# A helical minibinder against a bacterial dioxygenase

The surface that the binder covered on this bacterial dioxygenase ran from a patch of loops, across a short strand, to a helix rich in arginine and lysine. The binder, 67 residues long, lay against it with two helices.

Target sequence: MTTSLNATQLGPVPEGFDRSEIEQFLYREARHADENDYDAWEALWTDDALYWVPADMGGSDPARTMSIIYDNRSRISTRLKQVRTGRRYAQAPPSHLRRLISNIELLGGRENASGGTDLEVGANFIVIEARPRENRIWGGRTTYRLRRIDGTLKLAFKKVQLVDADKPIHTLSYLI

Starting binder sequence: QKLEELLESYIEILPEYREKLWEMYYEAKDNPDSPKWKEVVKSFHKFNDLYWEVMERLEELEEEERR

A model of the two together, with the target as the first chain:
């Protein structure tokens, strides 16, 4: 039997996570992303991070879909170096962004590789992106897994499912 | 020097190839269990892994040059 086929099998919400603290973490992560605070945003991640933006709204299995972003911790570091320098591709200046996060749900506990339990959190978002010629509105749902390490919340997993995923390649200049 | 130049040439063409994979993906999306769809997704992951190997190697070489 393969356990990879049941992505929604969660344990109870683990103890030691306060809802207000979780909301503040999500808002802080979003602020760092919106304001291009790359150092602060990168510092949120665990060593076993997965940052995943799949091509469609479905899928619990990255191997069955294409992805706009599918980064482990090393790729996150490299991506941020590329964004800081602008060196590898002709990049427009960073977009001016502001997002709202709502409908925050504590979904349950998910066992991690170290034997502990991560808190899985869902939220909806709307982000406004200002560009010289047009403003864009993006919406979607984010699934997070949060882990407490040495008293501090860290981000182990971020999956972003965009409502309009048929134009994915054109959003490389900011963190979604 | 020659390795760095080769790697830079390589990463300049990867975005075009990736865009072609996206075109193939959307052409086949109505049949997500088809062999063609599975082949496109498999090819994407193979090239995405290679892309990041090249990018990470280039960043290592550039950091060595900057010290």
């Amino acid at each position: 039997m393969t356990t990879s086929l049941n992505a929604t099998q969660l344990g109870p919400v683990p103890e030691g996570f306060d809802r207000s603290e979780i909301e503040q973490f999500l808002y802080r992560e979003a602020r760092h992303a919106d304001e291009n605070d790359y150092d602060a945003w990168e510092a949120l991640w665990t060593d076993d991070a997965l940052y995943w933006v799949p091509a469609d709204m479905g899928g619990s299995d990255p191997a069955r879909t294409m992805s706009i972003i599918y980064d482990n911790r090393s790729r996150i570091s490299t991506r941020l170096k590329q964004v800081r320098t602008g060196r590898r591709y002709a990049q427009a200046p960073p977009s001016h962004l502001r997002r709202l996060i709502s409908n925050i749900e504590l979904l349950g506990g998910r066992e991690n590789a170290s034997g502990g339990t991560d808190l899985e959190v869902g939220a909806n978002f709307i982000v406004i992106e200002a560009r010289p010629r047009e403003n864009r509105i993006w919406g979607g749902r984010t699934t997070y897994r949060l882990r407490r390490i040495d008293g501090t919340l860290k981000l182990a997993f971020k999956k972003v499912q965009l409502v309009d995923a048929d134009k994915p390649i054109h959003t490389l200049s900011y963190l979604i | 020097q020659k390795l760095e130049e080769l790697l830079e040439s390589y990463i300049e063409i990867l975005p075009e190839y990736r865009e072609k994979l996206w075109e193939m993906y959307y052409e086949a999306k109505d049949n997500p269990d088809s062999p063609k769809w599975k082949e496109v997704v498999k090819s994407f992951h193979k090239f995405n892994d290679l892309y990041w190997e090249v990018m990470e190697r280039l960043e290592e070489l550039e950091e060595e040059e900057r010290r």

Each step introduced mutations into the parent, meaning the best binder so far, and was compared with it. All structures and outcomes here are computed predictions, untested by experiment.

## Step 1: Pro15 to Ala

This mutation was predicted to be beneficial, and the variant became the parent. Pro15, in the binder's first helix, had rested against target Tyr89, whereas alanine made no persistent contact. In the second helix, binder Met55 and Glu59 gained packing on target Thr78 and Lys81, respectively. Alanine restores the backbone NH that proline lacks, so a more regular helix may explain the gain.

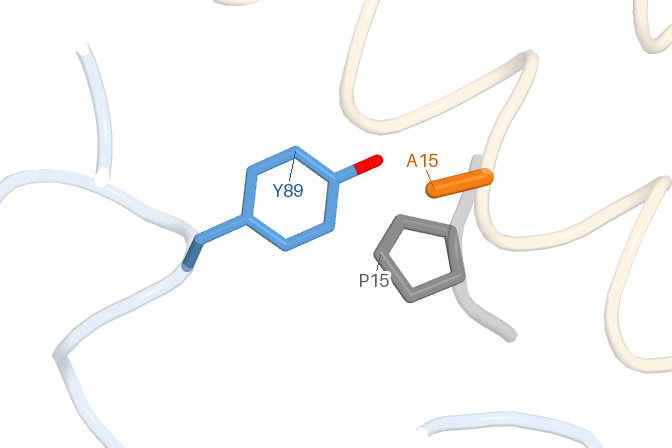
Pro15 to Ala near target Tyr89, with the old side chain in gray, the new one in orange and target residues in blue. Here and below, any dashes link polar atoms that lie close in one sampled model; the text counts only contacts that most of the models share.

## Step 2: Met55 to Val and Arg66 to Glu

The pair was predicted to be neutral and was not kept. Met55 had packed against target Thr78, Gln82 and Arg88, which the shorter valine only grazed. Near the binder's C terminus, Glu66 lost arginine's faint contact with target Thr85. New packing of binder Trp52 on target Gln82 may have compensated.

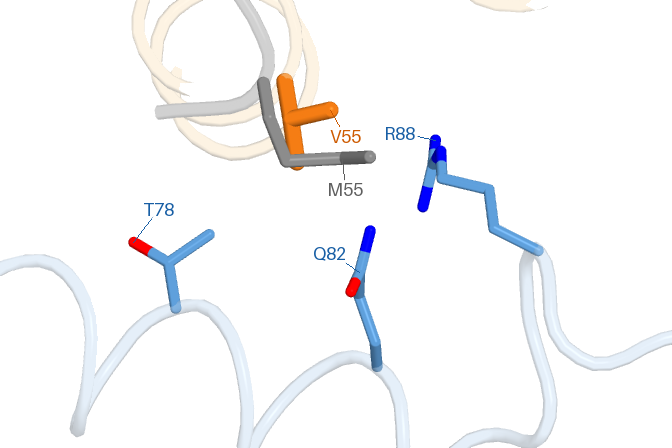
Met55 to Val beside target Thr78, Gln82 and Arg88.

## Step 3: Phe44 to Tyr and Glu62 to Asp

These mutations left the score essentially unchanged, and the parent stayed. Phe44, in the second helix, lay against target Met66 and Ser67; tyrosine kept the Met66 packing and hydrogen-bonded to the Ser67 backbone. The shorter Asp62 retained a salt bridge to target Arg88 but no longer reached Arg87.

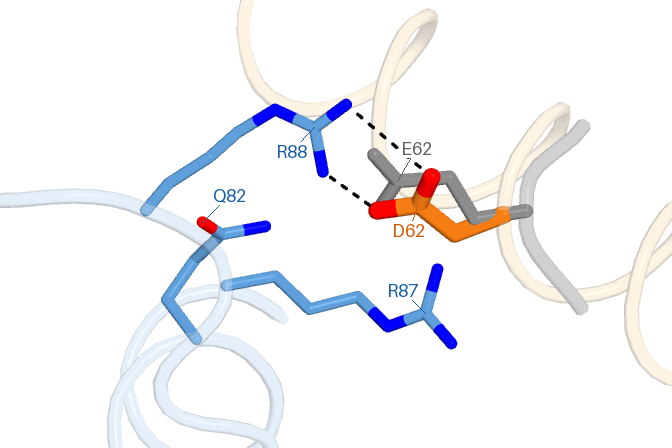
Glu62 to Asp with target Gln82, Arg87 and Arg88.

## Step 4: Tyr26 to Ile

The variant was inferior by the score and was discarded. Tyr26, in the first helix, had packed on target Pro168, while isoleucine touched Asp166 instead. Binder Trp22 picked up target Pro168 but lost Ser67. An aromatic face stacks well on proline, and a branched aliphatic group beside an aspartate was probably a poor exchange.

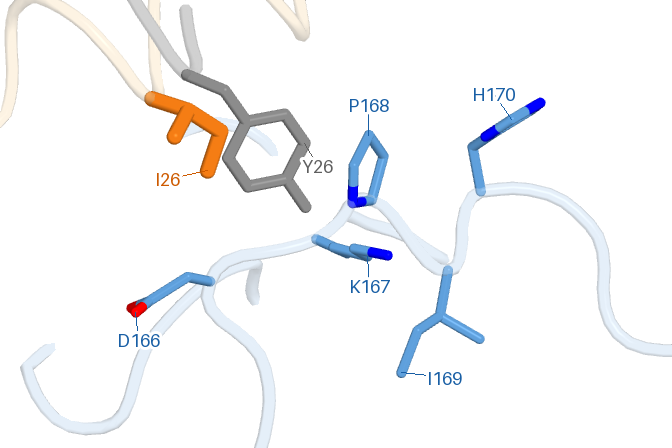
Tyr26 to Ile beside target Asp166, Lys167, Pro168, Ile169 and His170.

## Step 5: His45 to Phe and Arg66 to Ser

Together these were predicted to destabilize the complex strongly, and both were dropped. His45, in the second helix, had hydrogen-bonded to the backbone of target Pro62 and Thr65. Phenylalanine packed on the same loop but could form neither bond, and binder Val41 lost its packing on target Arg64 and Thr65. Ser66 gave up only a marginal contact, so the unpartnered backbone groups are the likelier cause, though neither mutation was tried alone.

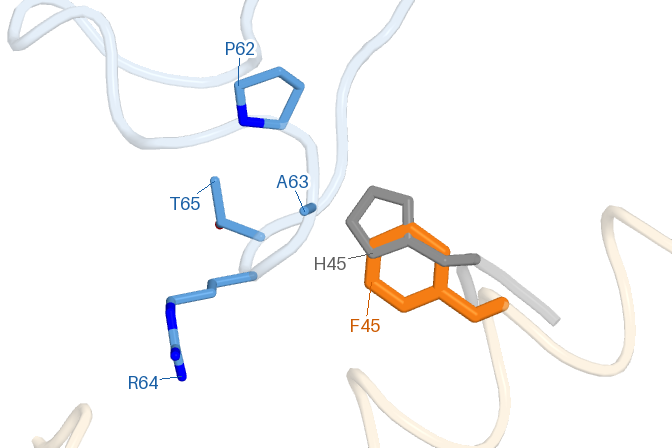
His45 to Phe against target Pro62, Ala63, Arg64 and Thr65.

## Step 6: Glu19 to Leu and Phe44 to Trp

The predicted effect was neutral, so the parent was retained. Leu19 packed on target His170, where glutamate had made no lasting contact. Trp44 covered target Met66 and Ser67 as phenylalanine had, suggesting room for a larger ring but little reward for it.

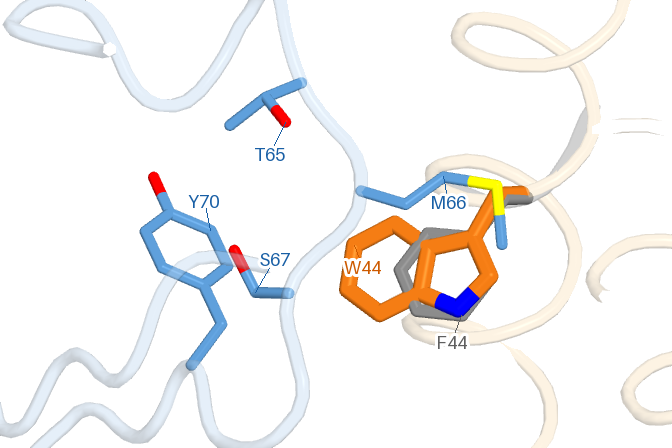
Phe44 to Trp with target Thr65, Met66, Ser67 and Tyr70.

## Step 7: Tyr25 to Trp, Val41 to Ser, Asp49 to Gly and Glu62 to Ser

This set was predicted to be highly deleterious and was rejected. The variant could not be placed reliably on the target, so its contacts are unknown. In the parent, Tyr25 packed on target Ala55 and Met66 and hydrogen-bonded to Asp56 and Thr65, while Val41 covered target Arg64 and Thr65. Binder Asp49 and Glu62 paired with target arginines. Disturbing so much of the interface, with a glycine inside a helix as well, may have been too much at once.

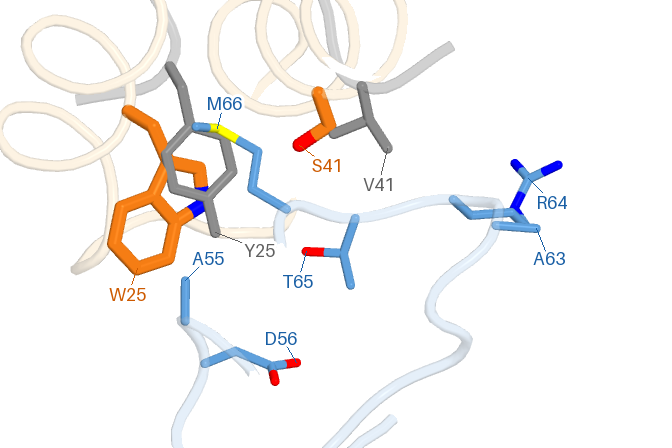
Tyr25 to Trp and Val41 to Ser with target Ala55, Asp56, Ala63, Arg64, Thr65 and Met66.

## Step 8: Phe44 to Tyr

On its own, this mutation was predicted to be neutral, and it was not adopted. Tyrosine again packed on target Met66 and bonded to the Ser67 backbone. A hydroxyl must shed water to make such a bond, which may have cancelled the benefit.

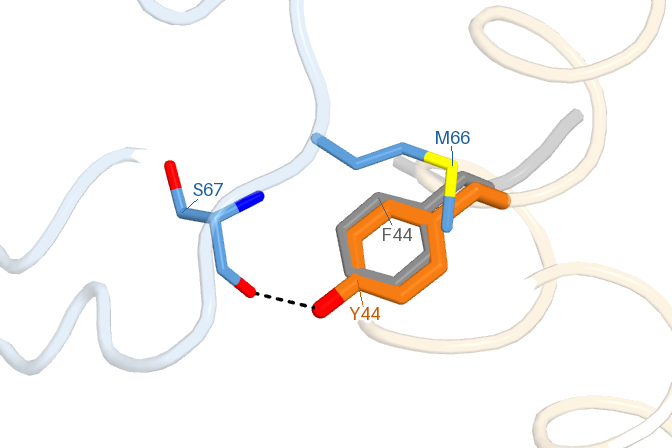
Phe44 to Tyr beside target Met66 and Ser67.

## Step 9: Glu8 to Thr

The variant was level with the parent by the score and did not replace it. Glu8, early in the first helix, had formed salt bridges with target Arg87 and Arg88, and threonine made no stable contact. These peripheral ion pairs apparently contributed little, as is common where water competes for charges.

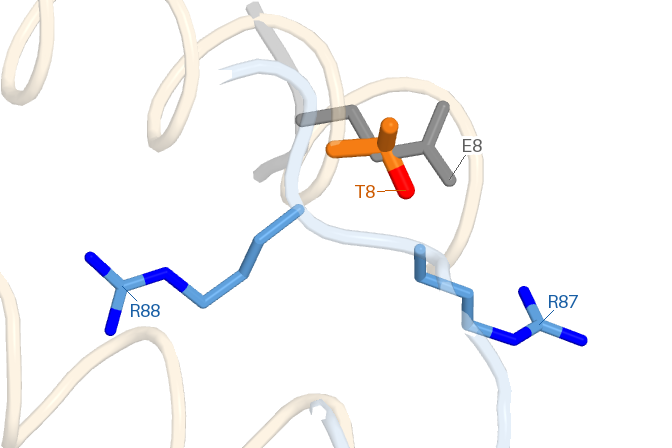
Glu8 to Thr near target Arg87 and Arg88.

## Step 10: Glu19 to Tyr, Tyr25 to Leu, Phe44 to Leu and Glu59 to Gln

The combination was predicted to be deleterious and was set aside. Tyr19 gained packing on target Pro168, Ile169 and His170, but Leu25 traded all of tyrosine's contacts for packing on target Met57. Leu44 kept target Met66 and lost Ser67, while Gln59 stayed on target Lys81 without the hydrogen bond to Gln82. Losing the aromatic rings around target Met66 plausibly outweighed the added contact.

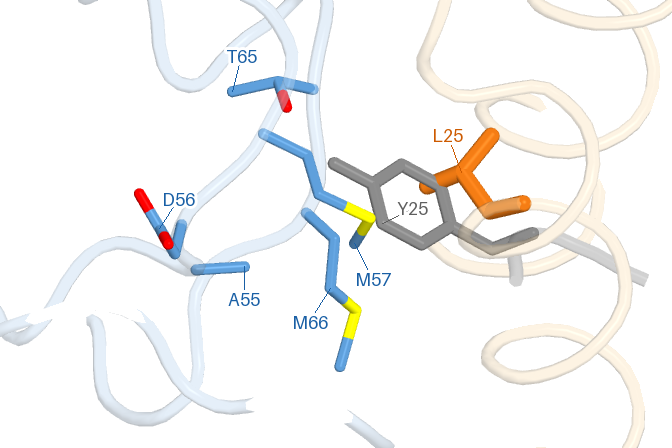
Tyr25 to Leu with target Ala55, Asp56, Met57, Thr65 and Met66.

## Step 11: Glu59 to Phe

This mutation was predicted to stabilize the complex and was carried forward. Glu59 had packed on target Lys81 and hydrogen-bonded to Gln82. Phenylalanine lay across Thr78, Lys81 and Gln82 of the target helix, and binder Tyr51 now bonded to Gln82. Although those target residues are polar, their methyl and methylene groups probably offered the ring a nonpolar bed.

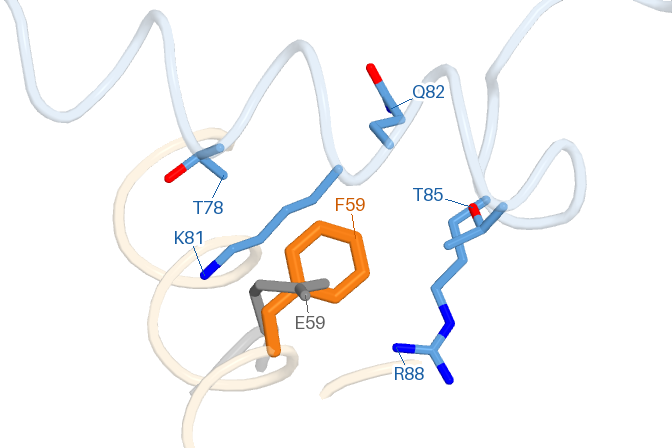
Glu59 to Phe with target Thr78, Lys81, Gln82, Thr85 and Arg88.

## Step 12: Lys38 to Glu and His45 to Tyr

Superior by the score, this variant became the next parent. Neither residue at binder position 38 held a contact with the target. Tyr45 kept histidine's bond to the target Thr65 backbone, added one to Ser67, and packed on Pro62, Thr65, Met66, Ser67 and Tyr70. Unlike phenylalanine in step 5, it combined a broad ring with a hydrogen-bond donor. That is the likely source of the gain, although an indirect effect of Glu38 cannot be excluded.

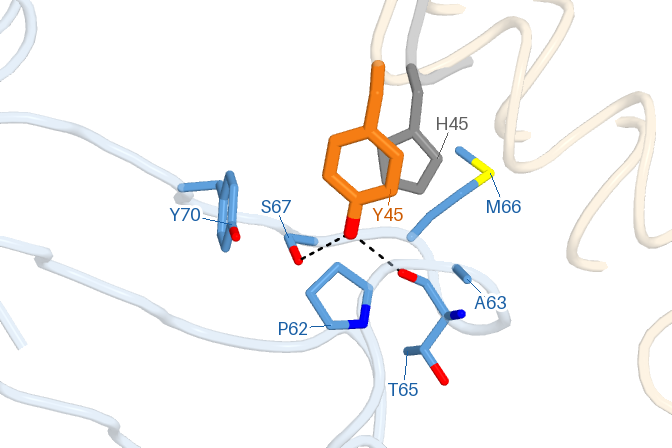
His45 to Tyr among target Pro62, Ala63, Thr65, Met66, Ser67 and Tyr70.

## Step 13: Tyr25 to Arg and Pro32 to Gly

A large destabilization was predicted, and the parent stood. Arg25 kept the packing on target Ala55 and Met66 and formed a salt bridge with Asp56, but lost Thr65. In the loop between the binder's helices, Gly32 lost the backbone hydrogen bond that Pro32 had made to target Arg64. Both mutations added flexibility, and either may have been responsible.

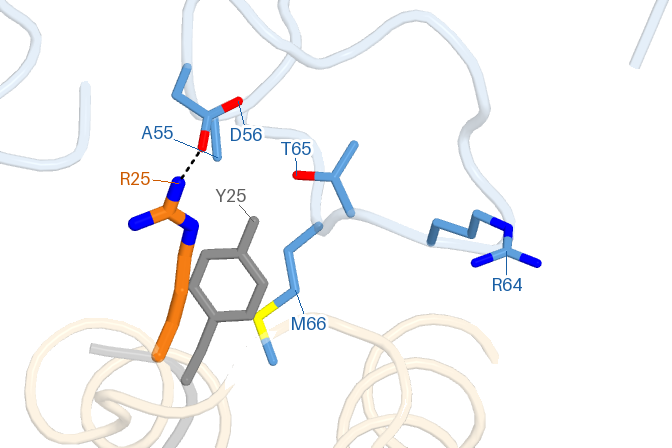
Tyr25 to Arg with target Ala55, Asp56, Arg64, Thr65 and Met66.

## Step 14: Gln1 to Asn, Glu5 to Arg, Trp37 to Tyr and Glu56 to Ala

These mutations were predicted to be beneficial, and all entered the parent. Binder positions 1 and 5 made no sustained target contact before or after. Tyr37 kept tryptophan's bond to the backbone of target Arg64 and also packed on that residue. Ala56 gave up a hydrogen bond to target Ser74 and only brushed Thr78. Binder Tyr25 regained its bonds to target Asp56 and Thr65, and binder Tyr45 gained one to the target Pro62 backbone. A closer fit to the loop may explain the result, but no single mutation can be credited.

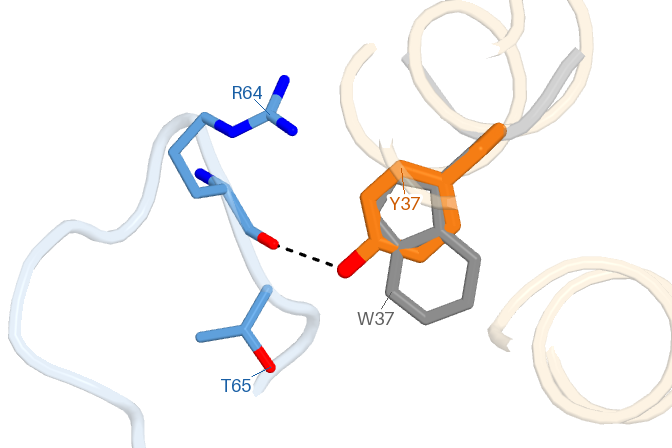
Trp37 to Tyr beside target Arg64 and Thr65.

## Step 15: Ala15 to Pro, Phe44 to His, Asn48 to Tyr and Phe59 to Tyr

By the score this variant was inferior, and it was not kept. Ala15 had by now settled against target Tyr89, a contact that proline lost. His44 packed on target Met66 and bonded to the Ser67 backbone, while Tyr59 packed as phenylalanine had. Asn48 had scarcely reached target Arg75; tyrosine packed on Ile69, Tyr70 and Arg75 and bonded to Asp71, Arg79 and the Tyr70 backbone. The restored proline, or the loop contacts that binder Tyr45 lost, may have outweighed these additions.

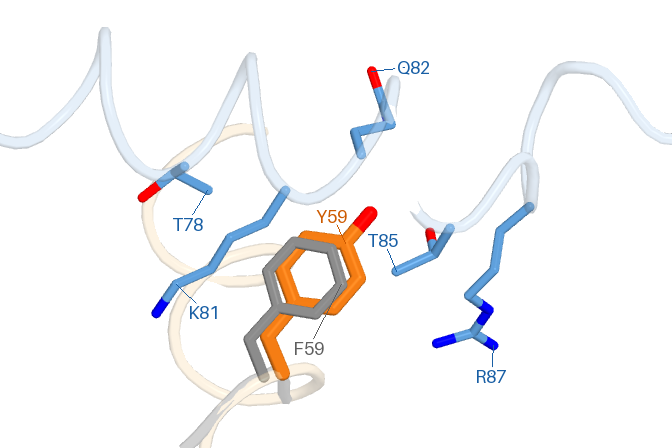
Phe59 to Tyr with target Thr78, Lys81, Gln82, Thr85 and Arg87.

## Step 16: Phe44 to Leu

This mutation was predicted to be strongly deleterious and was rejected. Leucine kept target Met66 but lost Ser67. Binder Val41 also lost target Arg64 and Thr65, and binder Tyr25 lost its bond to target Asp56. Since tyrosine and tryptophan had been tolerated, a flat aromatic ring here probably helped seat its neighbours on the loop.

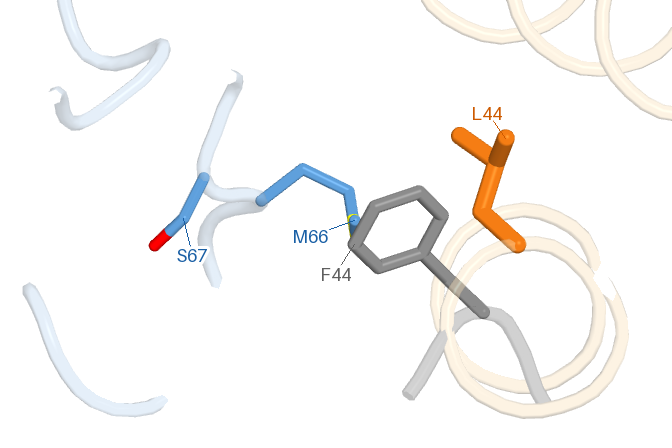
Phe44 to Leu beside target Met66 and Ser67.

## The final design

The best design was the step 14 variant, which carried the mutations of steps 1, 11, 12 and 14. It was far superior to the start by the score, and its interface was predicted with confidence.

Final binder sequence: NKLERLLESYIEILAEYREKLWEMYYEAKDNPDSPKYEEVVKSFYKFNDLYWEVMARLFELEEEERR

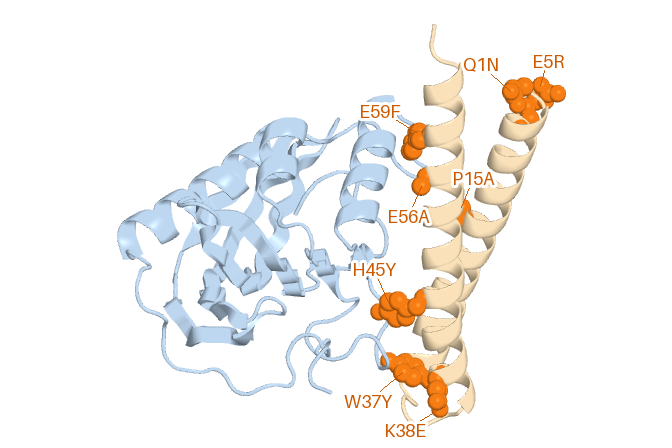
The final complex, with the target in pale blue, the binder in pale orange and side chains that differ from the start as orange spheres.

## What this target wants from a binder

The predictions favored an aromatic cluster around the target segment from Pro62 to Ser67. Binder position 44 needed an aromatic ring, with Phe, Tyr and Trp performing alike. Position 45 was best served by tyrosine, which could both pack and bond to exposed backbone. Binder Trp22, Tyr25, Tyr37 and Val41 completed the cluster, with Tyr26 nearby on target Pro168. Every variant that replaced Tyr25 fared worse, though each carried other mutations.

On the target helix, the predictions favored phenylalanine over glutamate at binder position 59, alongside Trp52, which was never varied. Binder Asp49, Glu62 and Glu63 paired with target Arg75, Arg87 and Lys81, respectively, while the salt bridges of binder Glu8 appeared dispensable. Alanine was preferred at binder position 15.

The predictions argued against proline at binder position 15, isoleucine at 26 and leucine at 44, and less directly against a ring without a hydrogen-bond donor at 45. Added contacts elsewhere did not rescue variants that loosened the modelled fit to the target loop.